Interviewer: The binder covers a patch of strands, loops and a short helical stretch on RNA pyrophosphohydrolase from Sulfuracidifex.

The target: MNDYRRTCLAIVRKKGEFLMFLKKKGLGEGYYNFPGGKVEKGEKPCECAVRELKEETCLNGEELEKVGEITYRLDDGEISQMSIYEIKKYNGELCESDEGRPLWVKEIPLDKMWEDDKVWIPMVMSGKKVKCEFLFSSDWKQYHGGECKEASF

The starting 74-residue minibinder: GAERFLEAAEESGQFSPETVERVRRLLARSPEARARAEEYLEVLVRASRRDPDADVAKVFAPFLEEMADVVAGQ

Folding the sequences together gives this model.
């Protein structure tokens, strides 16, 4: 039985800035990401977004809005799905840990991102909700195309 | 850098110790191999955001094939 592997992302905005997380350890050391991670067994994607936000930034998400759903299909048949939530209300103070440092950025560094991010991120940042499908080679080196459509959740 | 990519392959358990050691020696003596490994590491890092269970072997195996051709072409 092939279950989709599932991930979550949390988008937090403040006065035109976006919350990102700079990894300090492990495989992704030195890279910026939105807060997020793997959806755990028995966990809903929205719960994943709240948990990962708390773990990585110390913020407590209080109101969430689903703004994106992205299906990644590899040419060997593997599939993963990413659920994207905007955190409309939160409390707490940012914290830094050994895992990484949360920070506010004014501009998302799209020039340093893959082709799929360049499609969905501008749409979501403009206030759209999207469903997207993107195809990659099984080694992730080649982008084979995809699309995002405005959606409701 | 390049060492982190090799470590990820080793930790996956999908490659023999002999293969890992052969690559380790290649990385130690070849700036070209190190640069290629860093390019593949970047791919793996970006893939892991999209699928945290991304198969390291699918990224590492093409690197191995490329490196085998480089060595054999000497």
């Amino acid at each position: 039985m092939n279950d989709y592997r599932r991930t979550c992302l949390a988008i937090v905005r403040k006065k035109g800035e976006f919350l990102m997380f700079l990894k300090k350890k492990g495989l992704g050391e030195g890279y910026y990401n939105f807060p997020g991670g793997k959806v755990e067994k028995g966990e809903k994607p929205c719960e994943c977004a709240v948990r990962e936000l708390k773990e990585e930034t110390c913020l407590n998400g209080e109101e969430l809005e689903k703004v994106g759903e992205i299906t990644y299909r590899l040419d060997d048949g593997e599939i993963s799905q990413m659920s994207i939530y905007e955190i409309k209300k939160y409390n707490g103070e940012l914290c830094e840990s050994d895992e990484g440092r949360p920070l506010w950025v004014k501009e998302i560094p799209l020039d340093k991102m893959w082709e799929d991010d360049k499609v969905w991120i501008p749409m979501v940042m403009s206030g759209k909700k999207v469903k997207c499908e993107f195809l990659f080679s099984s080694d992730w080196k080649q982008y084979h195309g995809g699309e995002c459509k405005e959606a409701s959740f | 850098g390049a060492e982190r990519f090799l470590e990820a392959a080793e930790e996956s358990g999908q490659f023999s110790p002999e293969t890992v050691e052969r690559v380790r020696r290649l990385l130690a003596r070849s700036p070209e191999a190190r640069a290629r490994a860093e390019e593949y590491l970047e791919v793996l890092v970006r893939a892991s955001r999209r699928d945290p269970d991304a198969d390291v072997a699918k990224v590492f195996a093409p690197f191995l094939e490329e490196m085998a051709d480089v060595v054999a072409g000497q």

What is that surface like?

Designer: It mixes exposed hydrophobic side chains, including the target's Leu27, Trp114 and Trp140, with charged ones. The binder meets it mainly through its third helix and the following loop. All structures and binding changes here are computed, not measured.

Interviewer: In which direction does changing the binder's arginine 50 to glycine push binding?

Designer: Sharply downward, by prediction. Arg50 lies against the target's Tyr72, Trp114 and Trp140 and forms salt bridges with Asp116 and Asp117. Glycine can do neither, and the variant has no reliable pose.

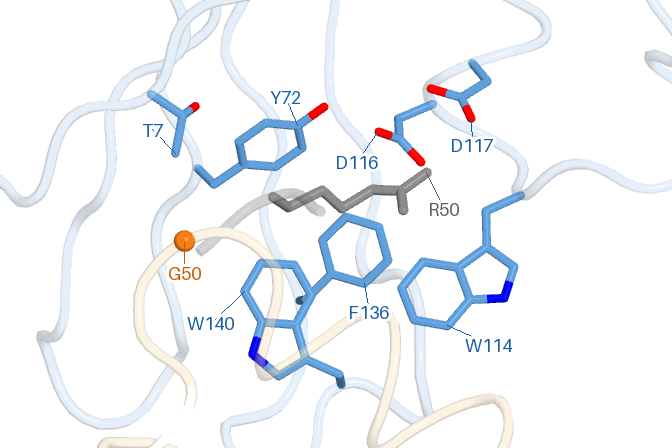
Arginine 50 to glycine, overlaid on the earlier pose near target Trp114, Asp116 and Asp117, with the old side chain gray, the new orange and the target blue. These views use one predicted model apiece and draw its polar contacts as dashes; only those that persist from model to model count as bonds in the text.

Interviewer: Would tyrosine 40 to tryptophan be a step backward?

Designer: No, a predicted step forward, and it becomes the baseline. This third-helix position gives up a hydrogen bond to the target's Lys141 but rests against both Lys141 and Asp139. The broader ring probably covers that loop better.

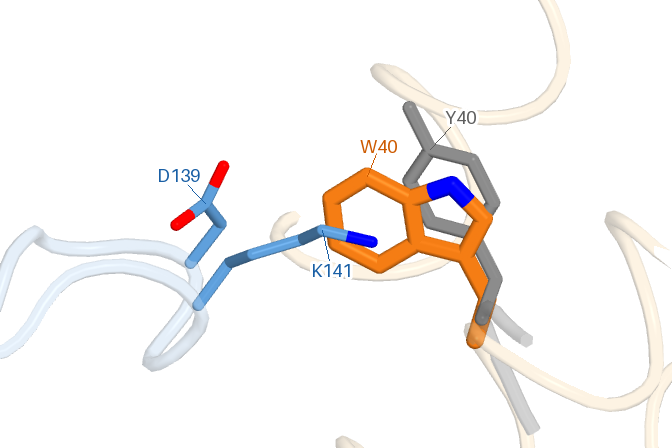
Tyrosine 40 to tryptophan, beside target Asp139 and Lys141.

Interviewer: What's the likely effect of serine 48 to alanine with proline 62 to serine?

Designer: Likely a gain, and both carry forward. Position 48 only grazes the target's Leu27 either way. In the fourth helix, Ser62 hydrogen-bonds to the target's Asp139, which proline hardly reached, and binder Val59 joins in against it. That may explain the gain, though neither change appears alone.

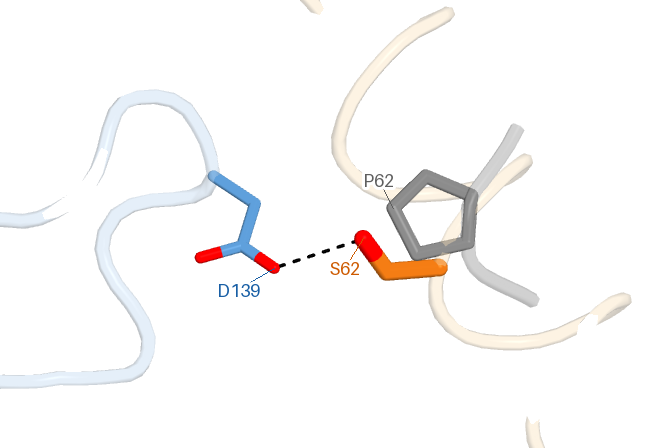
Proline 62 to serine, beside target Asp139.

Interviewer: Which way does valine 45 to arginine move binding?

Designer: Downward, in the model. Valine nestles against the target's Leu27, Gly28 and Tyr31. Arginine adds hydrogen bonds there but leaves Gly28, while binder Val43 loses the target's Trp114. The longer side chain may unseat the helix.

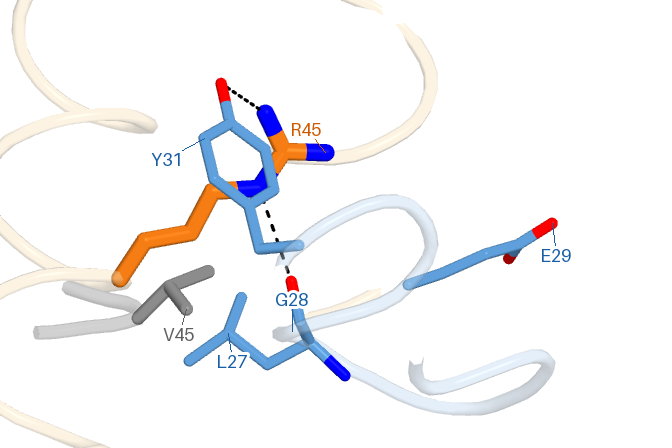
Valine 45 to arginine, near target Leu27, Gly28 and Tyr31.

Interviewer: Would valine 43 to glutamate with proline 52 to phenylalanine be a setback?

Designer: Yes, a large predicted one, with no dependable pose. Val43 sits against the target's Trp114, Trp140 and Lys141, where a carboxylate may be hard to bury. Pro52, in the loop, touches the target's Arg5, Thr7 and Lys38. Either change could be responsible.

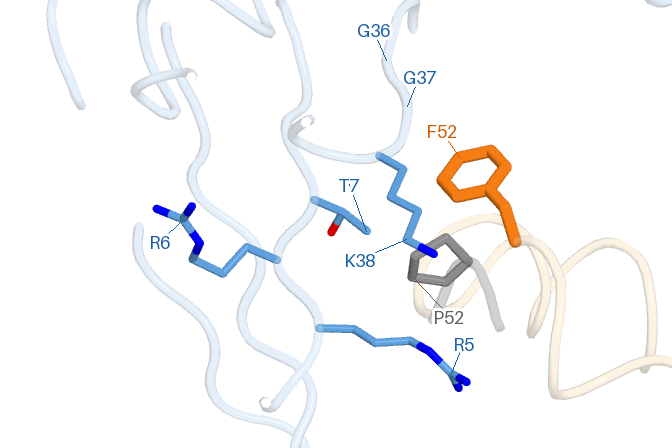
Proline 52 to phenylalanine, near target Arg5, Thr7 and Lys38.

Interviewer: What should we expect from valine 45 to leucine?

Designer: Likely a loss. Leucine keeps valine's partners, but binder Lys58 and Val59 slip off the target's Ser138 and Asp139. As with arginine, extra bulk here seems to shift the binder.

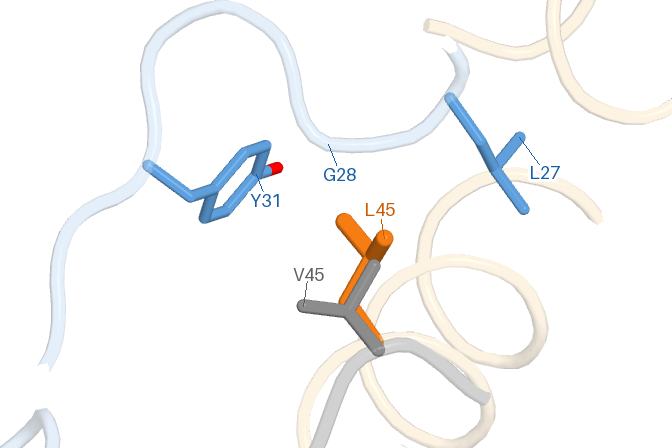
Valine 45 to leucine, near target Leu27, Gly28 and Tyr31.

Interviewer: Where do valine 43 to aspartate and arginine 46 to tryptophan take binding?

Designer: Far downward, by prediction, and no trustworthy pose emerges. Arg46 lies on the target's Trp114 and hydrogen-bonds to the backbone of Asp111 and Lys112. An acid at 43 is again suspect, but the bulky tryptophan could contribute.

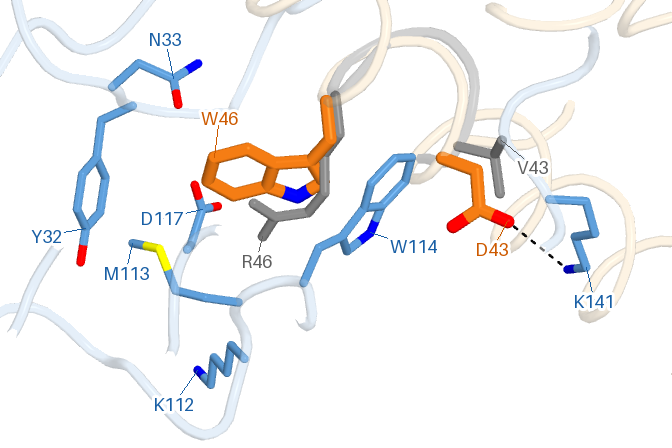
Valine 43 to aspartate and arginine 46 to tryptophan, near target Lys112, Trp114 and Lys141.

Interviewer: Would valine 45 to leucine with alanine 47 to arginine be a step backward?

Designer: Yes, predicted binding worsens greatly. Arg47 still touches the target's Trp140, as alanine does, but binder Val43 and Arg50 both lose Trp114. Leucine alone costs less, so arginine probably crowds this spot.

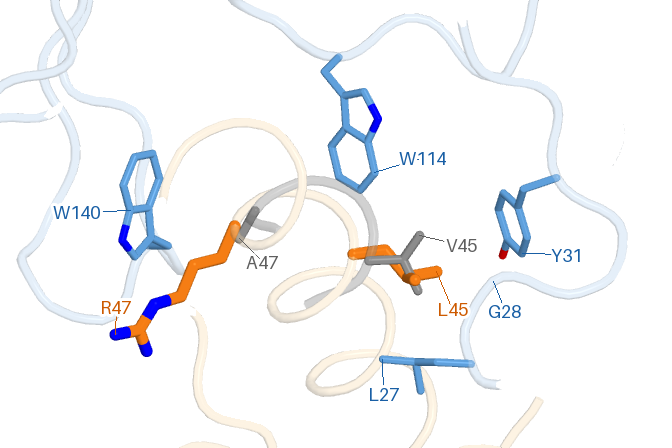
Valine 45 to leucine and alanine 47 to arginine, near target Tyr31, Trp114 and Trp140.

Interviewer: What's the likely effect of arginine 4 to serine?

Designer: Likely no real change, so the baseline stays. From the first helix, Arg4 leans on the target's Leu27 and Glu29, while serine just brushes Leu27. These edge contacts appear dispensable.

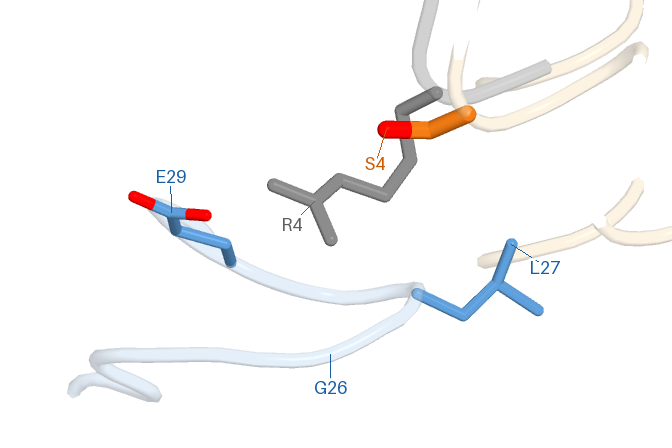
Arginine 4 to serine, near target Leu27 and Glu29.

Interviewer: In which direction do leucine 44 to phenylalanine and arginine 46 to methionine push binding?

Designer: Downward, as modelled. Phenylalanine keeps leucine's contact with the target's Leu27, though binder Val45 loses it. Methionine stays on the target's Trp114 but lacks arginine's charge and its hydrogen bonds to the backbone. Their separate costs are unclear.

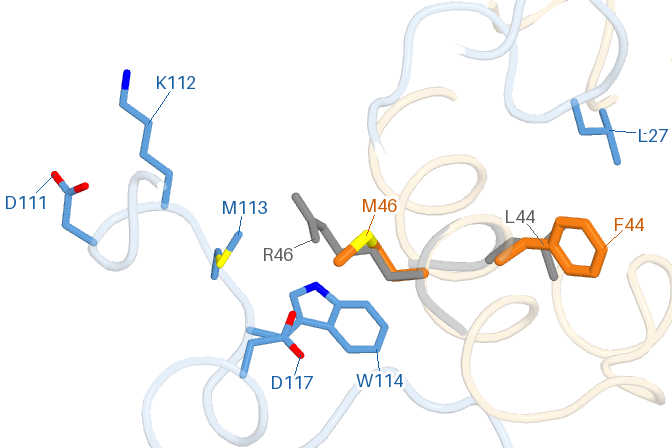
Leucine 44 to phenylalanine and arginine 46 to methionine, near target Leu27, Lys112 and Trp114.

Interviewer: Would valine 45 to arginine with proline 52 to phenylalanine set things back?

Designer: Yes, computed binding worsens. Arg45 again trades the target's Gly28 for hydrogen bonds, and Phe52 only skims Lys38, abandoning Arg5 and Thr7. Arg45 is unfavorable alone, so phenylalanine's share is uncertain.

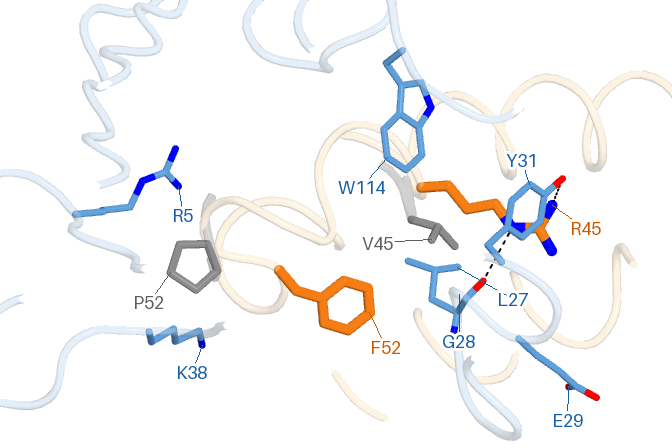
Valine 45 to arginine and proline 52 to phenylalanine, near target Arg5, Tyr31 and Lys38.

Interviewer: What's the likely result of serine 62 to arginine?

Designer: Likely a loss. A salt bridge replaces serine's hydrogen bond to the target's Asp139. The contacts don't explain the drop, though a short side chain may simply fit better.

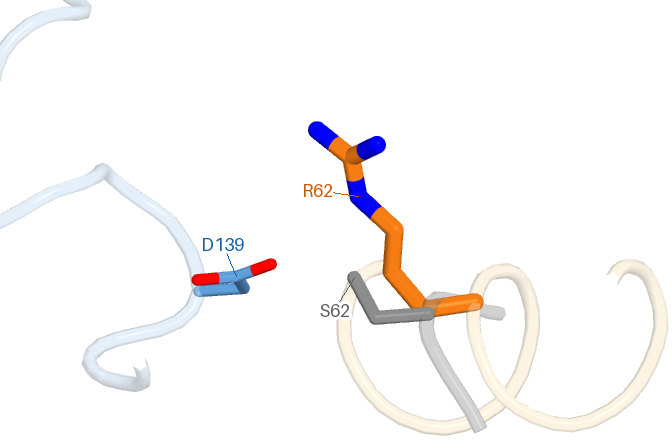
Serine 62 to arginine, beside target Asp139.

Interviewer: Which way do leucine 44 to tyrosine and arginine 49 to isoleucine move binding?

Designer: Nowhere; the prediction stays put, as does the baseline. Tyrosine keeps contact with the target's Leu27. Isoleucine still touches the target's Asn33 but drops arginine's salt bridge to Asp117, suggesting that bridge is expendable.

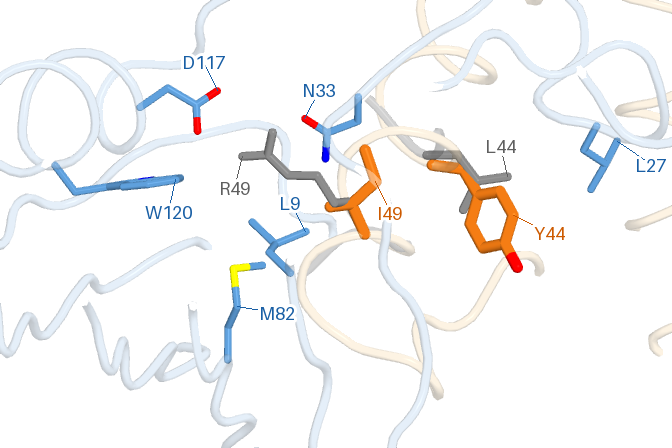
Leucine 44 to tyrosine and arginine 49 to isoleucine, near target Leu27, Asn33 and Asp117.

Interviewer: Would leucine 44 to aspartate with arginine 50 to tryptophan be a step backward?

Designer: Yes, a large predicted one, leaving no credible pose. Aspartate puts charge where leucine meets the target's Leu27, and tryptophan cannot form salt bridges with Asp116 and Asp117. The glycine result suggests losing Arg50 could be enough.

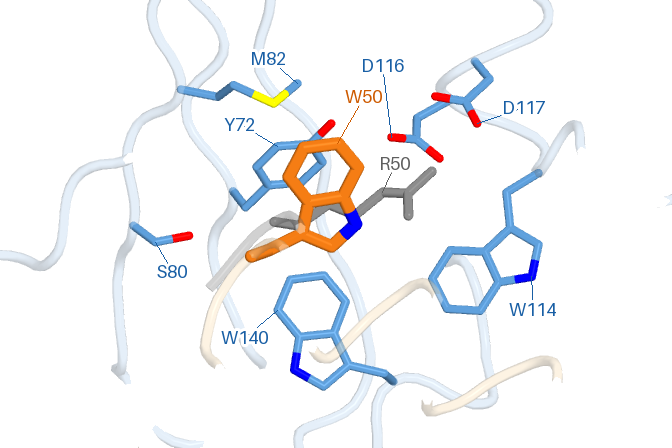
Arginine 50 to tryptophan, overlaid on the earlier pose near target Trp114, Asp116 and Asp117.

Interviewer: What's the likely effect of leucine 41 to phenylalanine with arginine 46 to lysine?

Designer: Likely no real change, and neither is kept. Phenylalanine settles against the target's Leu27, which leucine scarcely reaches. Lysine keeps the target's Trp114 without arginine's hydrogen bonds to the backbone. Those may be optional, or the changes may offset each other.

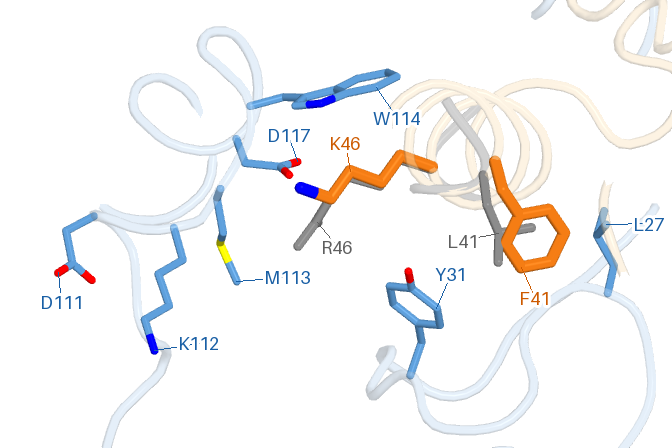
Leucine 41 to phenylalanine and arginine 46 to lysine, near target Leu27 and Trp114.

Interviewer: In which direction does aspartate 51 to asparagine push binding?

Designer: Downward, by prediction. This loop position loses its salt bridge to the target's Arg5 and its contact with Trp140. Binder Asp53 pairs with Arg5 instead, apparently without compensating. The shapes are similar, so charge probably matters.

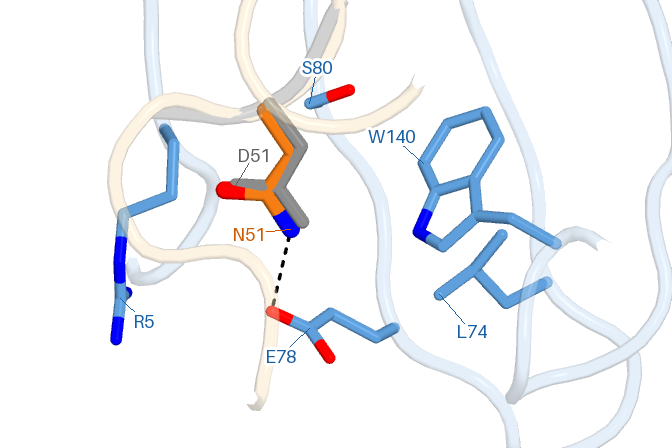
Aspartate 51 to asparagine, near target Arg5, Ser80 and Trp140.

Interviewer: Would arginine 49 to asparagine be a step backward?

Designer: No, a predicted step forward, and it is kept. Arginine rests on the target's Asn33 and pairs with Asp117, whereas asparagine only brushes Thr7, Asn33 and Met82. The contacts don't account for the gain.

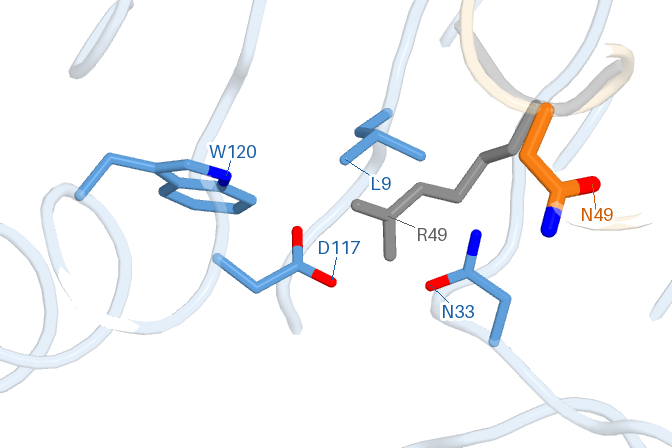
Arginine 49 to asparagine, near target Asn33 and Asp117.

Interviewer: Which design comes out best?

Designer: That one, with far better predicted binding than the start and a confidently modelled interface. It carries Trp40, Ala48, Asn49 and Ser62.

Its sequence: GAERFLEAAEESGQFSPETVERVRRLLARSPEARARAEEWLEVLVRAANRDPDADVAKVFASFLEEMADVVAGQ

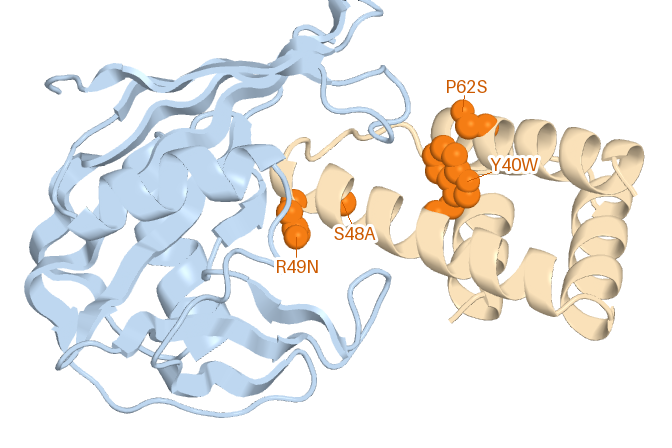
The final complex, target pale blue and binder pale orange, with side chains that differ from the start as orange spheres.

Interviewer: So what does this target want from a binder?

Designer: The predictions favor Arg50 as the anchor, lying among the target's aromatic rings and pairing with its Asp116 and Asp117. Around it, they favor compact nonpolar side chains: Val43 and Ala47 against the target's tryptophans, and Val45 against its Leu27 and Tyr31. Binder Asp51 supplies a negative charge for the target's Arg5, while Trp40 and a small, polar Ser62 engage its Asp139 loop. Asparagine suits position 49 better than arginine.

They disfavor replacing Arg50, enlarging 45, neutralizing 51 or putting arginine at 62. On the weaker evidence of paired changes, they also argue against acids at 43 or 44, bulk at 47 and losing the positive charge at 46. An extra salt bridge or hydrogen bond does not by itself improve predicted binding.